A phenylalanine on a loop, at the edge of a largely apolar stretch of β-sheet, marks this site on bacterial S-adenosylmethionine decarboxylase proenzyme. The binder is a helical miniprotein of 64 residues. Nothing here was made or tested: structures and outcomes alike are computed.

Target: MHSPILGRHLLLELYDCANDFLNDPAKIENGLQQVILAIGATAVQSVFHRFEPIGVSGVIVLAESHLTIHTWPEYRYAALDLFTCDSRIDYNQAEAAFKALFKAGRSEKTELKRGQMSHIQKQVI

Starting binder: NSSRYFFAALLAALLGATSEEEALEIIERAMDEARESGDPEMMRIARAFREAFIQYWEERRRRQ

Here is the predicted structure of the unmutated complex.
Amino acid sequence: MHSPILGRHLLLELYDCANDFLNDPAKIENGLQQVILAIGATAVQSVFHRFEPIGVSGVIVLAESHLTIHTWPEYRYAALDLFTCDSRIDYNQAEAAFKALFKAGRSEKTELKRGQMSHIQKQVI
Amino acid sequence: NSSRYFFAALLAALLGATSEEEALEIIERAMDEARESGDPEMMRIARAFREAFIQYWEERRRRQ
Repeated sequence: MHSPILGRHLLLELYDCANDFLNDPAKIENGLQQVILAIGATAVQSVFHRFEPIGVSGVIVLAESHLTIHTWPEYRYAALDLFTCDSRIDYNQAEAAFKALFKAGRSEKTELKRGQMSHIQKQVI
Repeated sequence: NSSRYFFAALLAALLGATSEEEALEIIERAMDEARESGDPEMMRIARAFREAFIQYWEERRRRQ
């Protein structure tokens, strides 16, 4: 029996990205929006920016969470953080979809639990 | 790159905001910092967050 949690992070490293749009904020946003829809999340707002001389950062605000991305096209690397409160979202599905979107040769994920109720209840008592 | 840091710091602050008033204060400080820097890229970043913030809080009020 496992304790309930309030939310989860998927921290995702995408290496050796073979796509050609790591420096294109519009294509990045469009691709991320498609993944978000496919995994059952609802986007509310976004901000994306292309830096001089190179690189993109962005955020997509979801109904109860967020997705952020930072790209280093010069290293063919992207770092993503997906925070979700909805336990129905499948993080393995999300990792696979993001990896496919960026044509990453390798991905590494870390999953973090936030608000583990057994830890919170001890502090209250 | 100072603009990368500015984007990330502003985003982190806004994700932590618990009220419209707090978010406005964060945005005002970011606008002042960008203005003092004289960096048009920082100004574009701050303005983009300001516009998104306005739309976000307006939409939240409509949904309530």

Helices 1 and 3 of the binder face the sheet. Each step mutates the parent, meaning the best design so far. Target residues are always labelled as such; all others belong to the binder.

Step 1. L11, in helix 1, touches target V59 and T68; I45, in helix 3, touches target H49. Is L11Y/I45V predicted to bind less well than the starting binder?

Result: Yes, far less well, with no reliable placement on the target. Tyrosine may crowd the sheet, or valine may give too little cover.

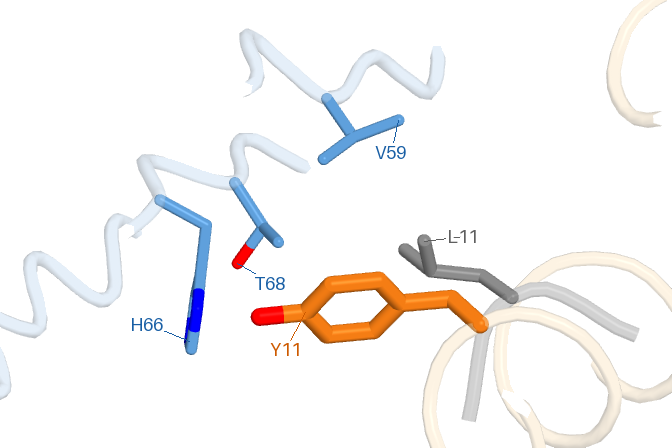
L11Y near target V59, H66 and T68, with the old side chain gray, the new one orange and target residues blue. In every panel, a dashed line is a polar contact in that particular model; the text goes by what most predictions agree on, which may be fewer bonds.

Step 2. N1 and E41 hydrogen-bond to the backbone of target E52. E41 also bonds to target H49, which I45 touches, and meets target F51. Does N1Y/E41P/I45E compromise predicted binding?

Result: Yes, severely, and the pose becomes uncertain. Proline cannot replace glutamate's hydrogen bonds, one plausible cause among the three changes.

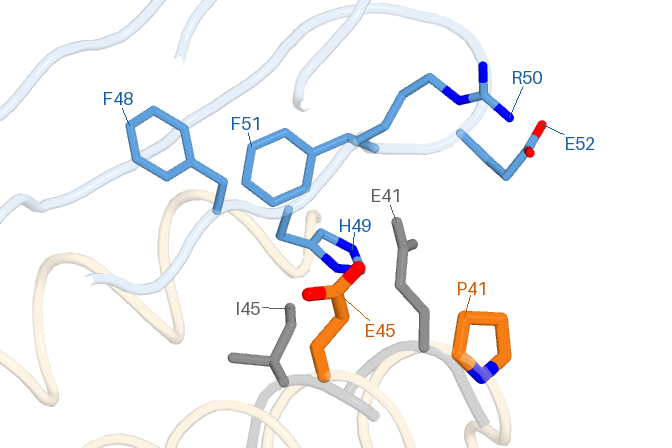
E41P/I45E laid onto the parent's pose, with target H49, F51 and E52.

Step 3. L11, L15 and F49 cover target V59 and T68, H66, and V47, respectively. Would L11H/L15T/F49D make the modelled complex more or less stable?

Result: Much less stable, with no dependable pose. Polar groups probably pay too much to shed water against this apolar surface.

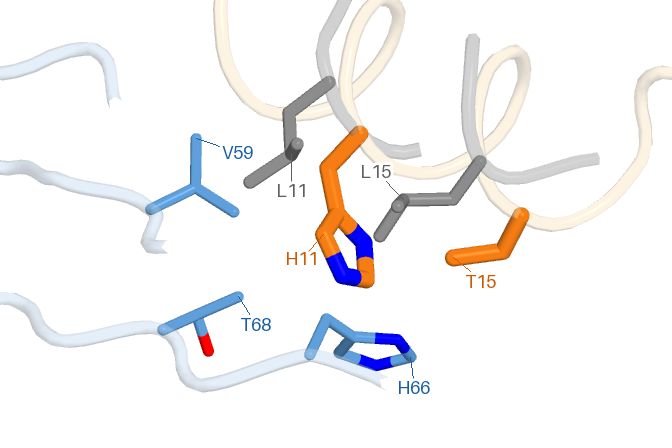
L11H/L15T laid onto the parent's pose, with target V59, H66 and T68.

Step 4. In helix 3, A48 only grazes target V47, and E59 has no steady partner. Does A48K/E59W leave predicted affinity intact?

Result: No, it rises greatly, and this variant becomes the parent. K48 lies against target V47 and hydrogen-bonds to target H49 and the backbone of target F48. W59 covers target V44 and A63, while F53 now meets target V61. Both longer reach and added apolar surface may contribute.

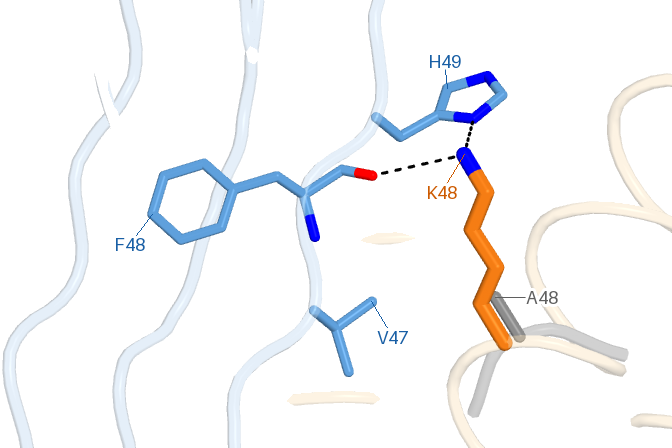
A48K with target V47, F48 and H49.

Step 5. Q55 hydrogen-bonds to target Q45, and Y56 touches target V44, Q45 and V61. Is Q55E/Y56K expected to bind less well than the parent?

Result: Yes, less well. E55 disengages, K56 keeps only a backbone hydrogen bond with target Q45, and W59 loses its contacts. Small gains at A52 and W57 apparently cannot offset charges near this apolar patch.

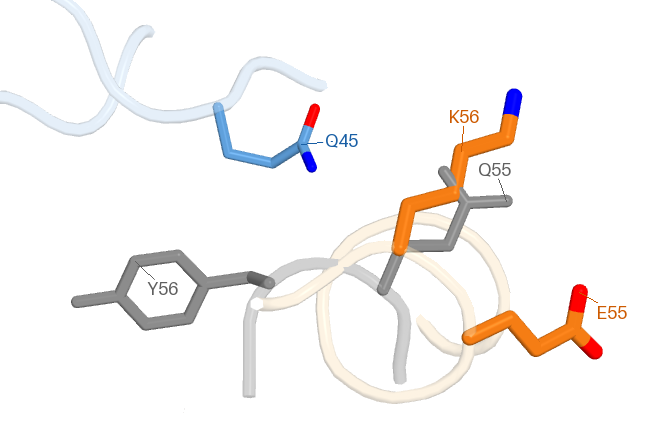
Q55E/Y56K with target Q45, the parent laid onto the new pose.

Step 6. L24 and E25, in helix 2, make no steady target contact. Does L24Q/E25R compromise predicted binding?

Result: Yes, it does. Neither new residue reaches the target, though Y56 loses target V44. The contacts explain little; the effect may pass through the binder's fold.

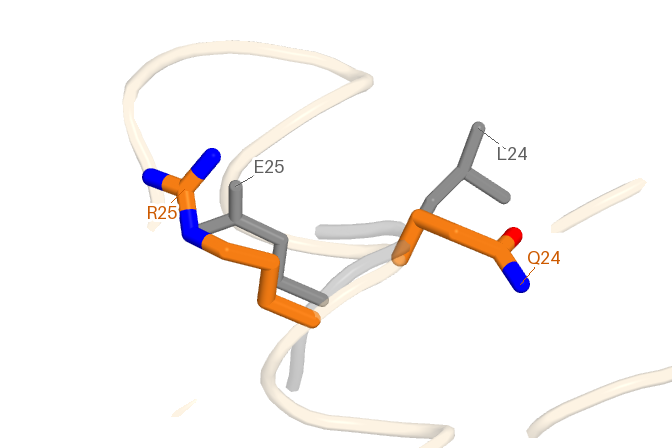
L24Q/E25R, with no target residue close enough to draw.

Step 7. In helix 3, R44 skims target H49, Y56 touches target V44, Q45 and V61, and E58 has no steady partner. Would R44E/Y56V/E58A make the modelled complex more or less stable?

Result: More stable, so these mutations join the parent. E44 settles against target H49, V56 retains target Q45 and V61, and A58 makes no contact. Glutamate may suit the histidine better than arginine does, but its share is not isolated.

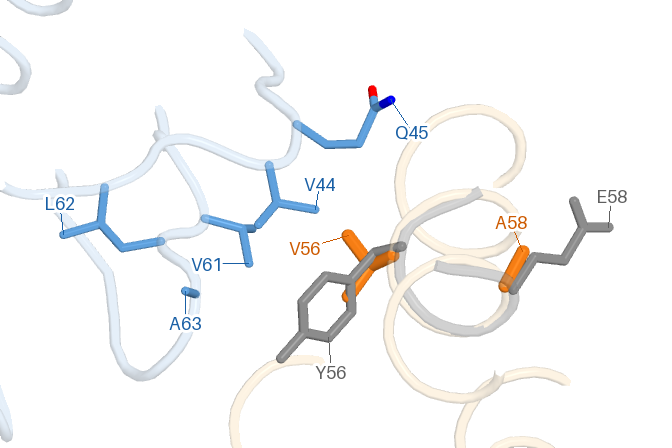
Y56V/E58A with target V44, Q45, V61 and A63.

Step 8. F7, in helix 1, nestles among target V47, H49, F51, S57 and G58. E44 touches target H49, and K48 bonds to it. Does F7P/E44D/K48R leave predicted affinity intact?

Result: No, it drops sharply, and the binder finds no convincing position. Proline removes the ring and probably distorts the helix, though the other changes may contribute.

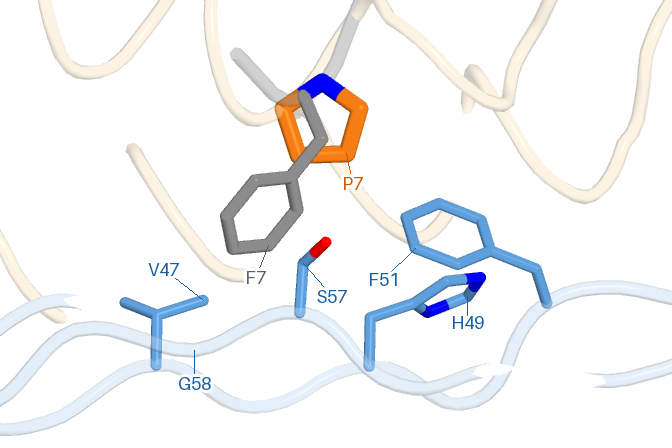
F7P laid onto the parent's pose, with target V47, H49, F51, S57 and G58.

Step 9. R4, in helix 1, lies against target F51 and W72 and hydrogen-bonds to the backbones of target I54 and T71. A52 brushes target Q45, S46 and V47. Is R4K/A52V predicted to bind less well?

Result: Yes, less well. V52 makes fuller contact with those strand residues, but K4 keeps only target F51. Charge alone seems a poor substitute for arginine's flat, hydrogen-bonding guanidinium group.

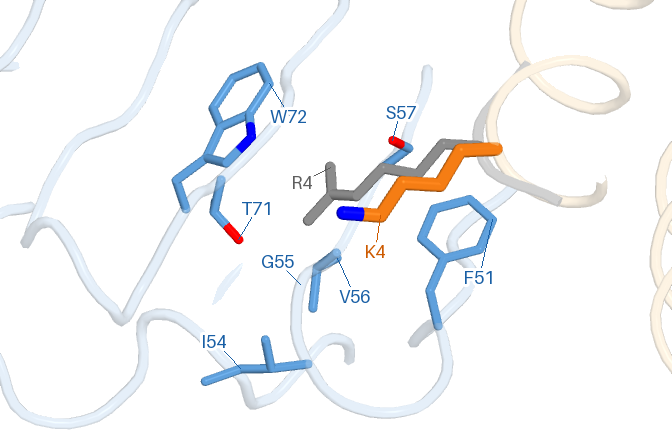
R4K with target F51, I54, T71 and W72.

Step 10. F49 touches target V47, A52 lies lightly over that strand, and W59 covers target V44 and A63. Does F49V/A52T/W59V compromise predicted binding?

Result: Yes, it weakens it. V49 retains target V47 and T52 meets target S46 and V47, but V59 reaches only target V44. Lost aromatic surface may matter, as may three β-branched residues, which suit helices poorly.

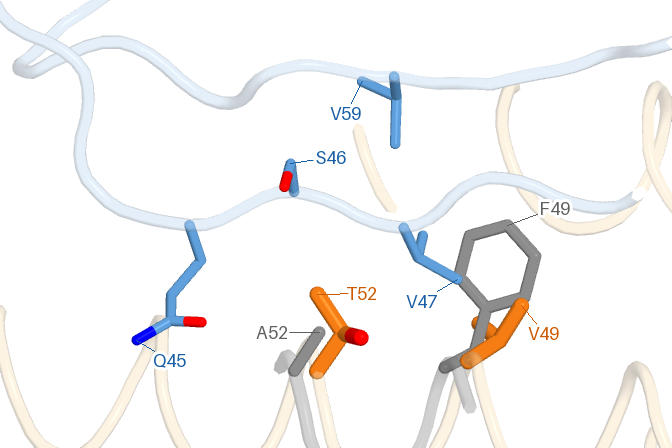
F49V/A52T with target Q45, S46, V47 and V59.

Step 11. R4 bonds to the target backbone beside target F51 and W72; Q55 touches target Q45. Would R4M/Q55T make the modelled complex more or less stable?

Result: Less stable. T55 retains its partner, but M4 keeps only target F51, and E41 loses target F51 and E52. Methionine has length without hydrogen-bond donors, again suggesting that arginine's tip matters.

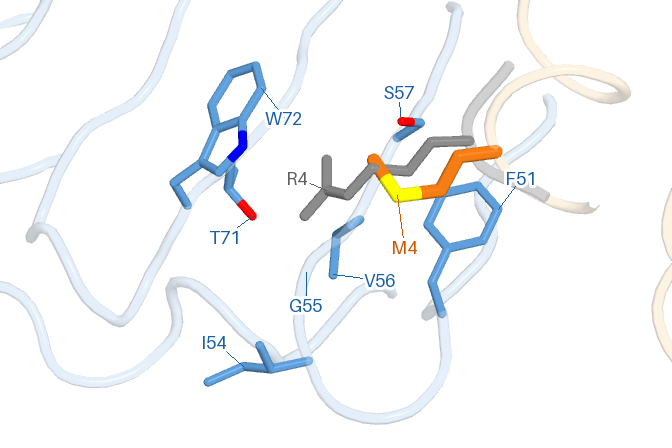
R4M with target F51, I54, T71 and W72.

Step 12. F49 rests on target V47, while E51 has no steady partner. Does F49L/E51R leave predicted affinity intact?

Result: Yes, about intact, and the parent stays. L49 still meets target V47 and R51 stays free, although F7 and E41 lose some packing. Position 49 apparently can do without a ring.

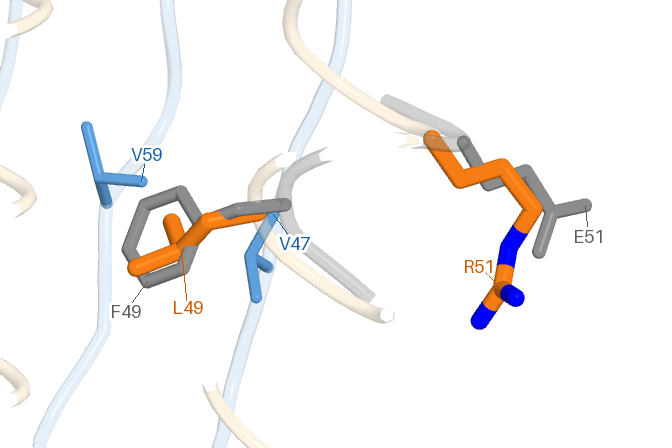
F49L/E51R with target V47 and V59.

Step 13. L11 touches target V59 and T68, L15 touches target H66, and K48 bonds to target F48 and H49. Is L11I/L15F/K48G expected to bind less well?

Result: Yes, less well. I11 gives up target V59, which F15 and F49 pick up, while G48 forms neither hydrogen bond. Losing lysine is a likely cost, and glycine also tends to loosen helices.

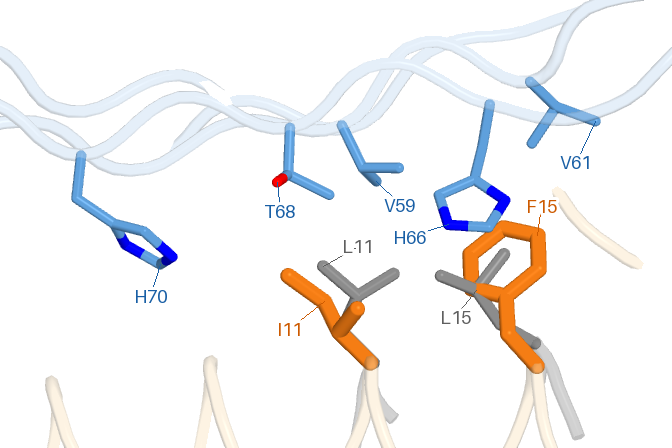
L11I/L15F with target V59, H66 and T68.

Step 14. R4 and F7 both meet target F51, and A52 sits just over target Q45, S46 and V47. Does R4W/F7D/A52G compromise predicted binding?

Result: Yes, heavily; no trustworthy complex emerges. Tryptophan is unlikely to reproduce arginine's bonds, and aspartate puts charge where a ring was sheltered.

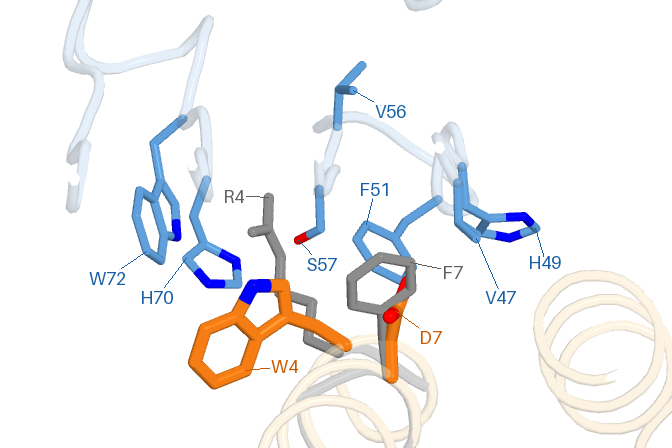
R4W/F7D laid onto the parent's pose, with target V47, H49, F51 and W72.

Step 15. A23 and R29, in helix 2, have no steady target partners. Would A23M/R29D make the modelled complex more or less stable?

Result: About equally stable, so the parent is kept. Both new residues remain off the interface, which probably explains the tolerance.

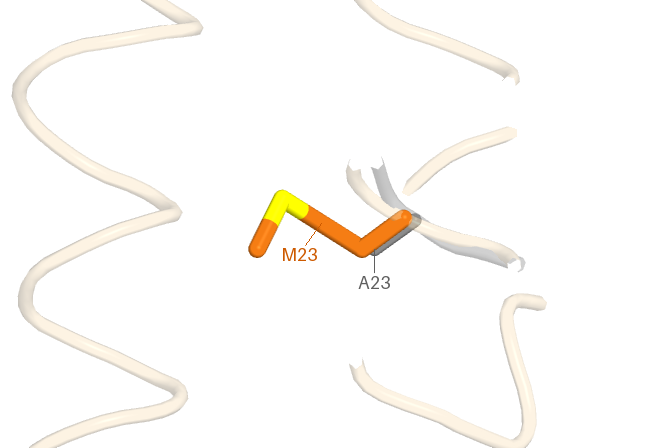
A23M, with no target residue near enough to draw.

Step 16. S3 and F7 touch target F51, and K48 reaches across target V47 to its hydrogen-bond partners. Does S3W/F7H/K48F leave predicted affinity intact?

Result: No, it falls steeply, leaving the pose in doubt. Tryptophan may crowd the loop, histidine is more polar than the ring it replaces, and phenylalanine lacks lysine's amino group.

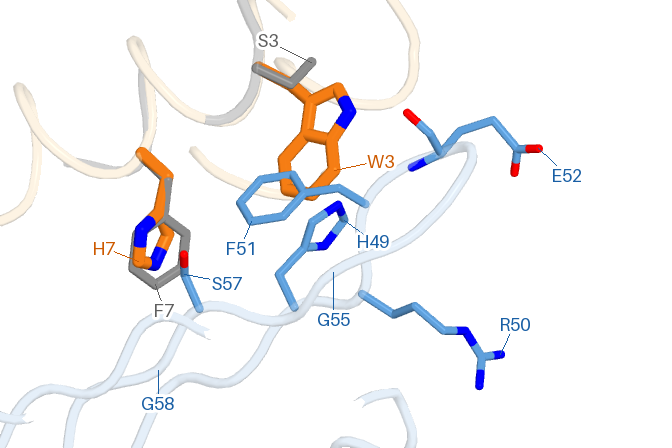
S3W/F7H laid onto the parent's pose, with target H49, F51, E52 and S57.

Step 17. E36, in helix 2, is off the interface; A52 brushes target Q45, S46 and V47; V56 touches target Q45 and V61. Is E36R/A52V/V56L predicted to bind less well?

Result: Yes, less well. R36 stays free and V52 presses on the strand, but L56 and Q55 lose target Q45, and F53 loses target V61. Extra bulk may prop helix 3 away from the sheet.

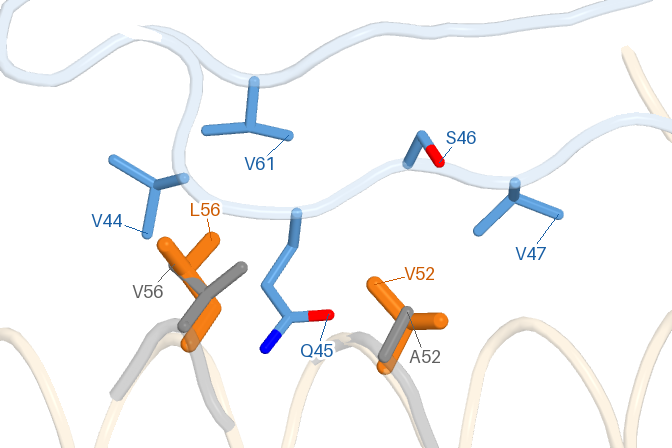
A52V/V56L with target Q45, S46, V47 and V61.

Step 18. F7 fills the space between target V47, F51 and S57, while L11 covers target V59 and T68. Does F7G/L11E compromise predicted binding?

Result: Yes, it does. G7 makes no steady contact, and R4 loses its bond to target T71. E11 keeps target T68 and hydrogen-bonds to target H70, apparently too little to repay the lost apolar packing.

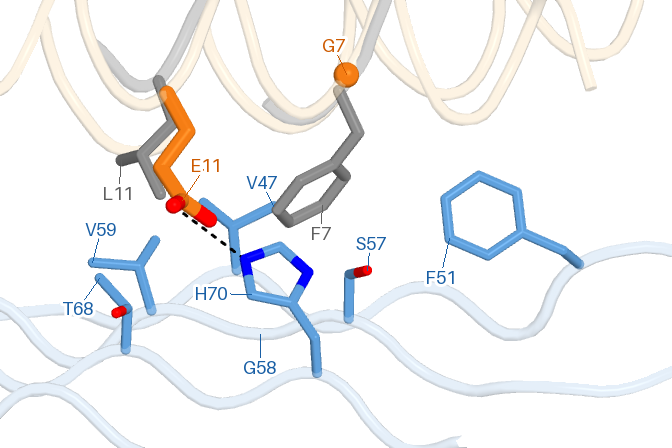
F7G/L11E with target V47, F51, V59, T68 and H70.

Step 19. L15 touches target H66, and V56 touches target Q45 and V61. Would L15R/V56T make the modelled complex more or less stable?

Result: Much less stable. R15 adds a hydrogen bond to target H66, but T56 hardly reaches its partners and F53 loses target V61. Burying polar groups may cost more than the new bond returns.

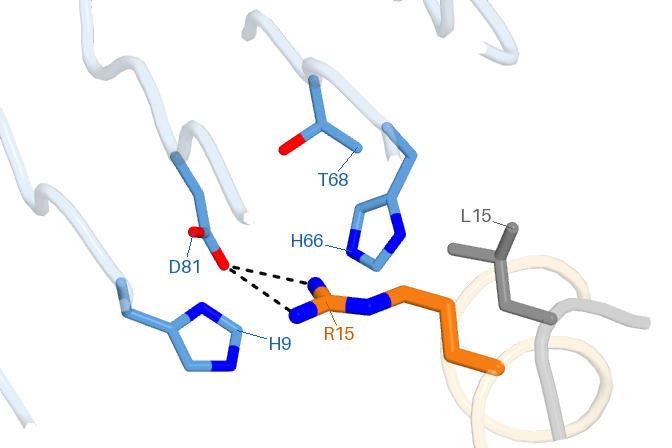
L15R with target H9, H66, T68 and D81.

The best design is the step 7 variant, carrying R44E/A48K/Y56V/E58A/E59W. It is predicted to bind far better than the start, with a confidently modelled interface.

Final binder: NSSRYFFAALLAALLGATSEEEALEIIERAMDEARESGDPEMMEIARKFREAFIQVWAWRRRRQ

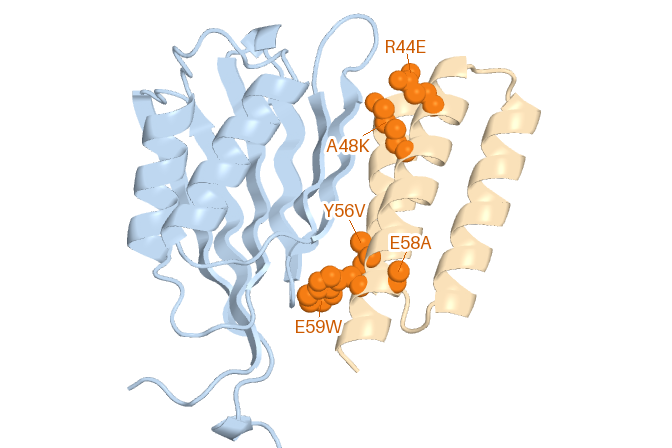
The final complex, target pale blue and binder pale orange, with side chains that differ from the start as orange spheres.

Because mutations came in groups, preferences at single positions are inferences. In helix 1, the predictions favor arginine at 4 for the target backbone near target W72, phenylalanine at 7 beside target F51, and leucines at 11 and 15 over target V59, T68 and H66.

In helix 3, they favor E41, E44, I45 and K48 around target H49, with E41 and K48 supplying hydrogen bonds. Further along, they favor phenylalanine or leucine at 49, alanine at 52, Q55 beside target Q45, F53 and compact V56 against target V61, and a large ring at 59 over target V44 and A63.

They argue against polar or charged replacements at the apolar contacts, proline or glycine in the contacting helices, and added bulk at 52. Extra contacts alone do not ensure better predicted binding, and even mutations away from the interface can weaken it.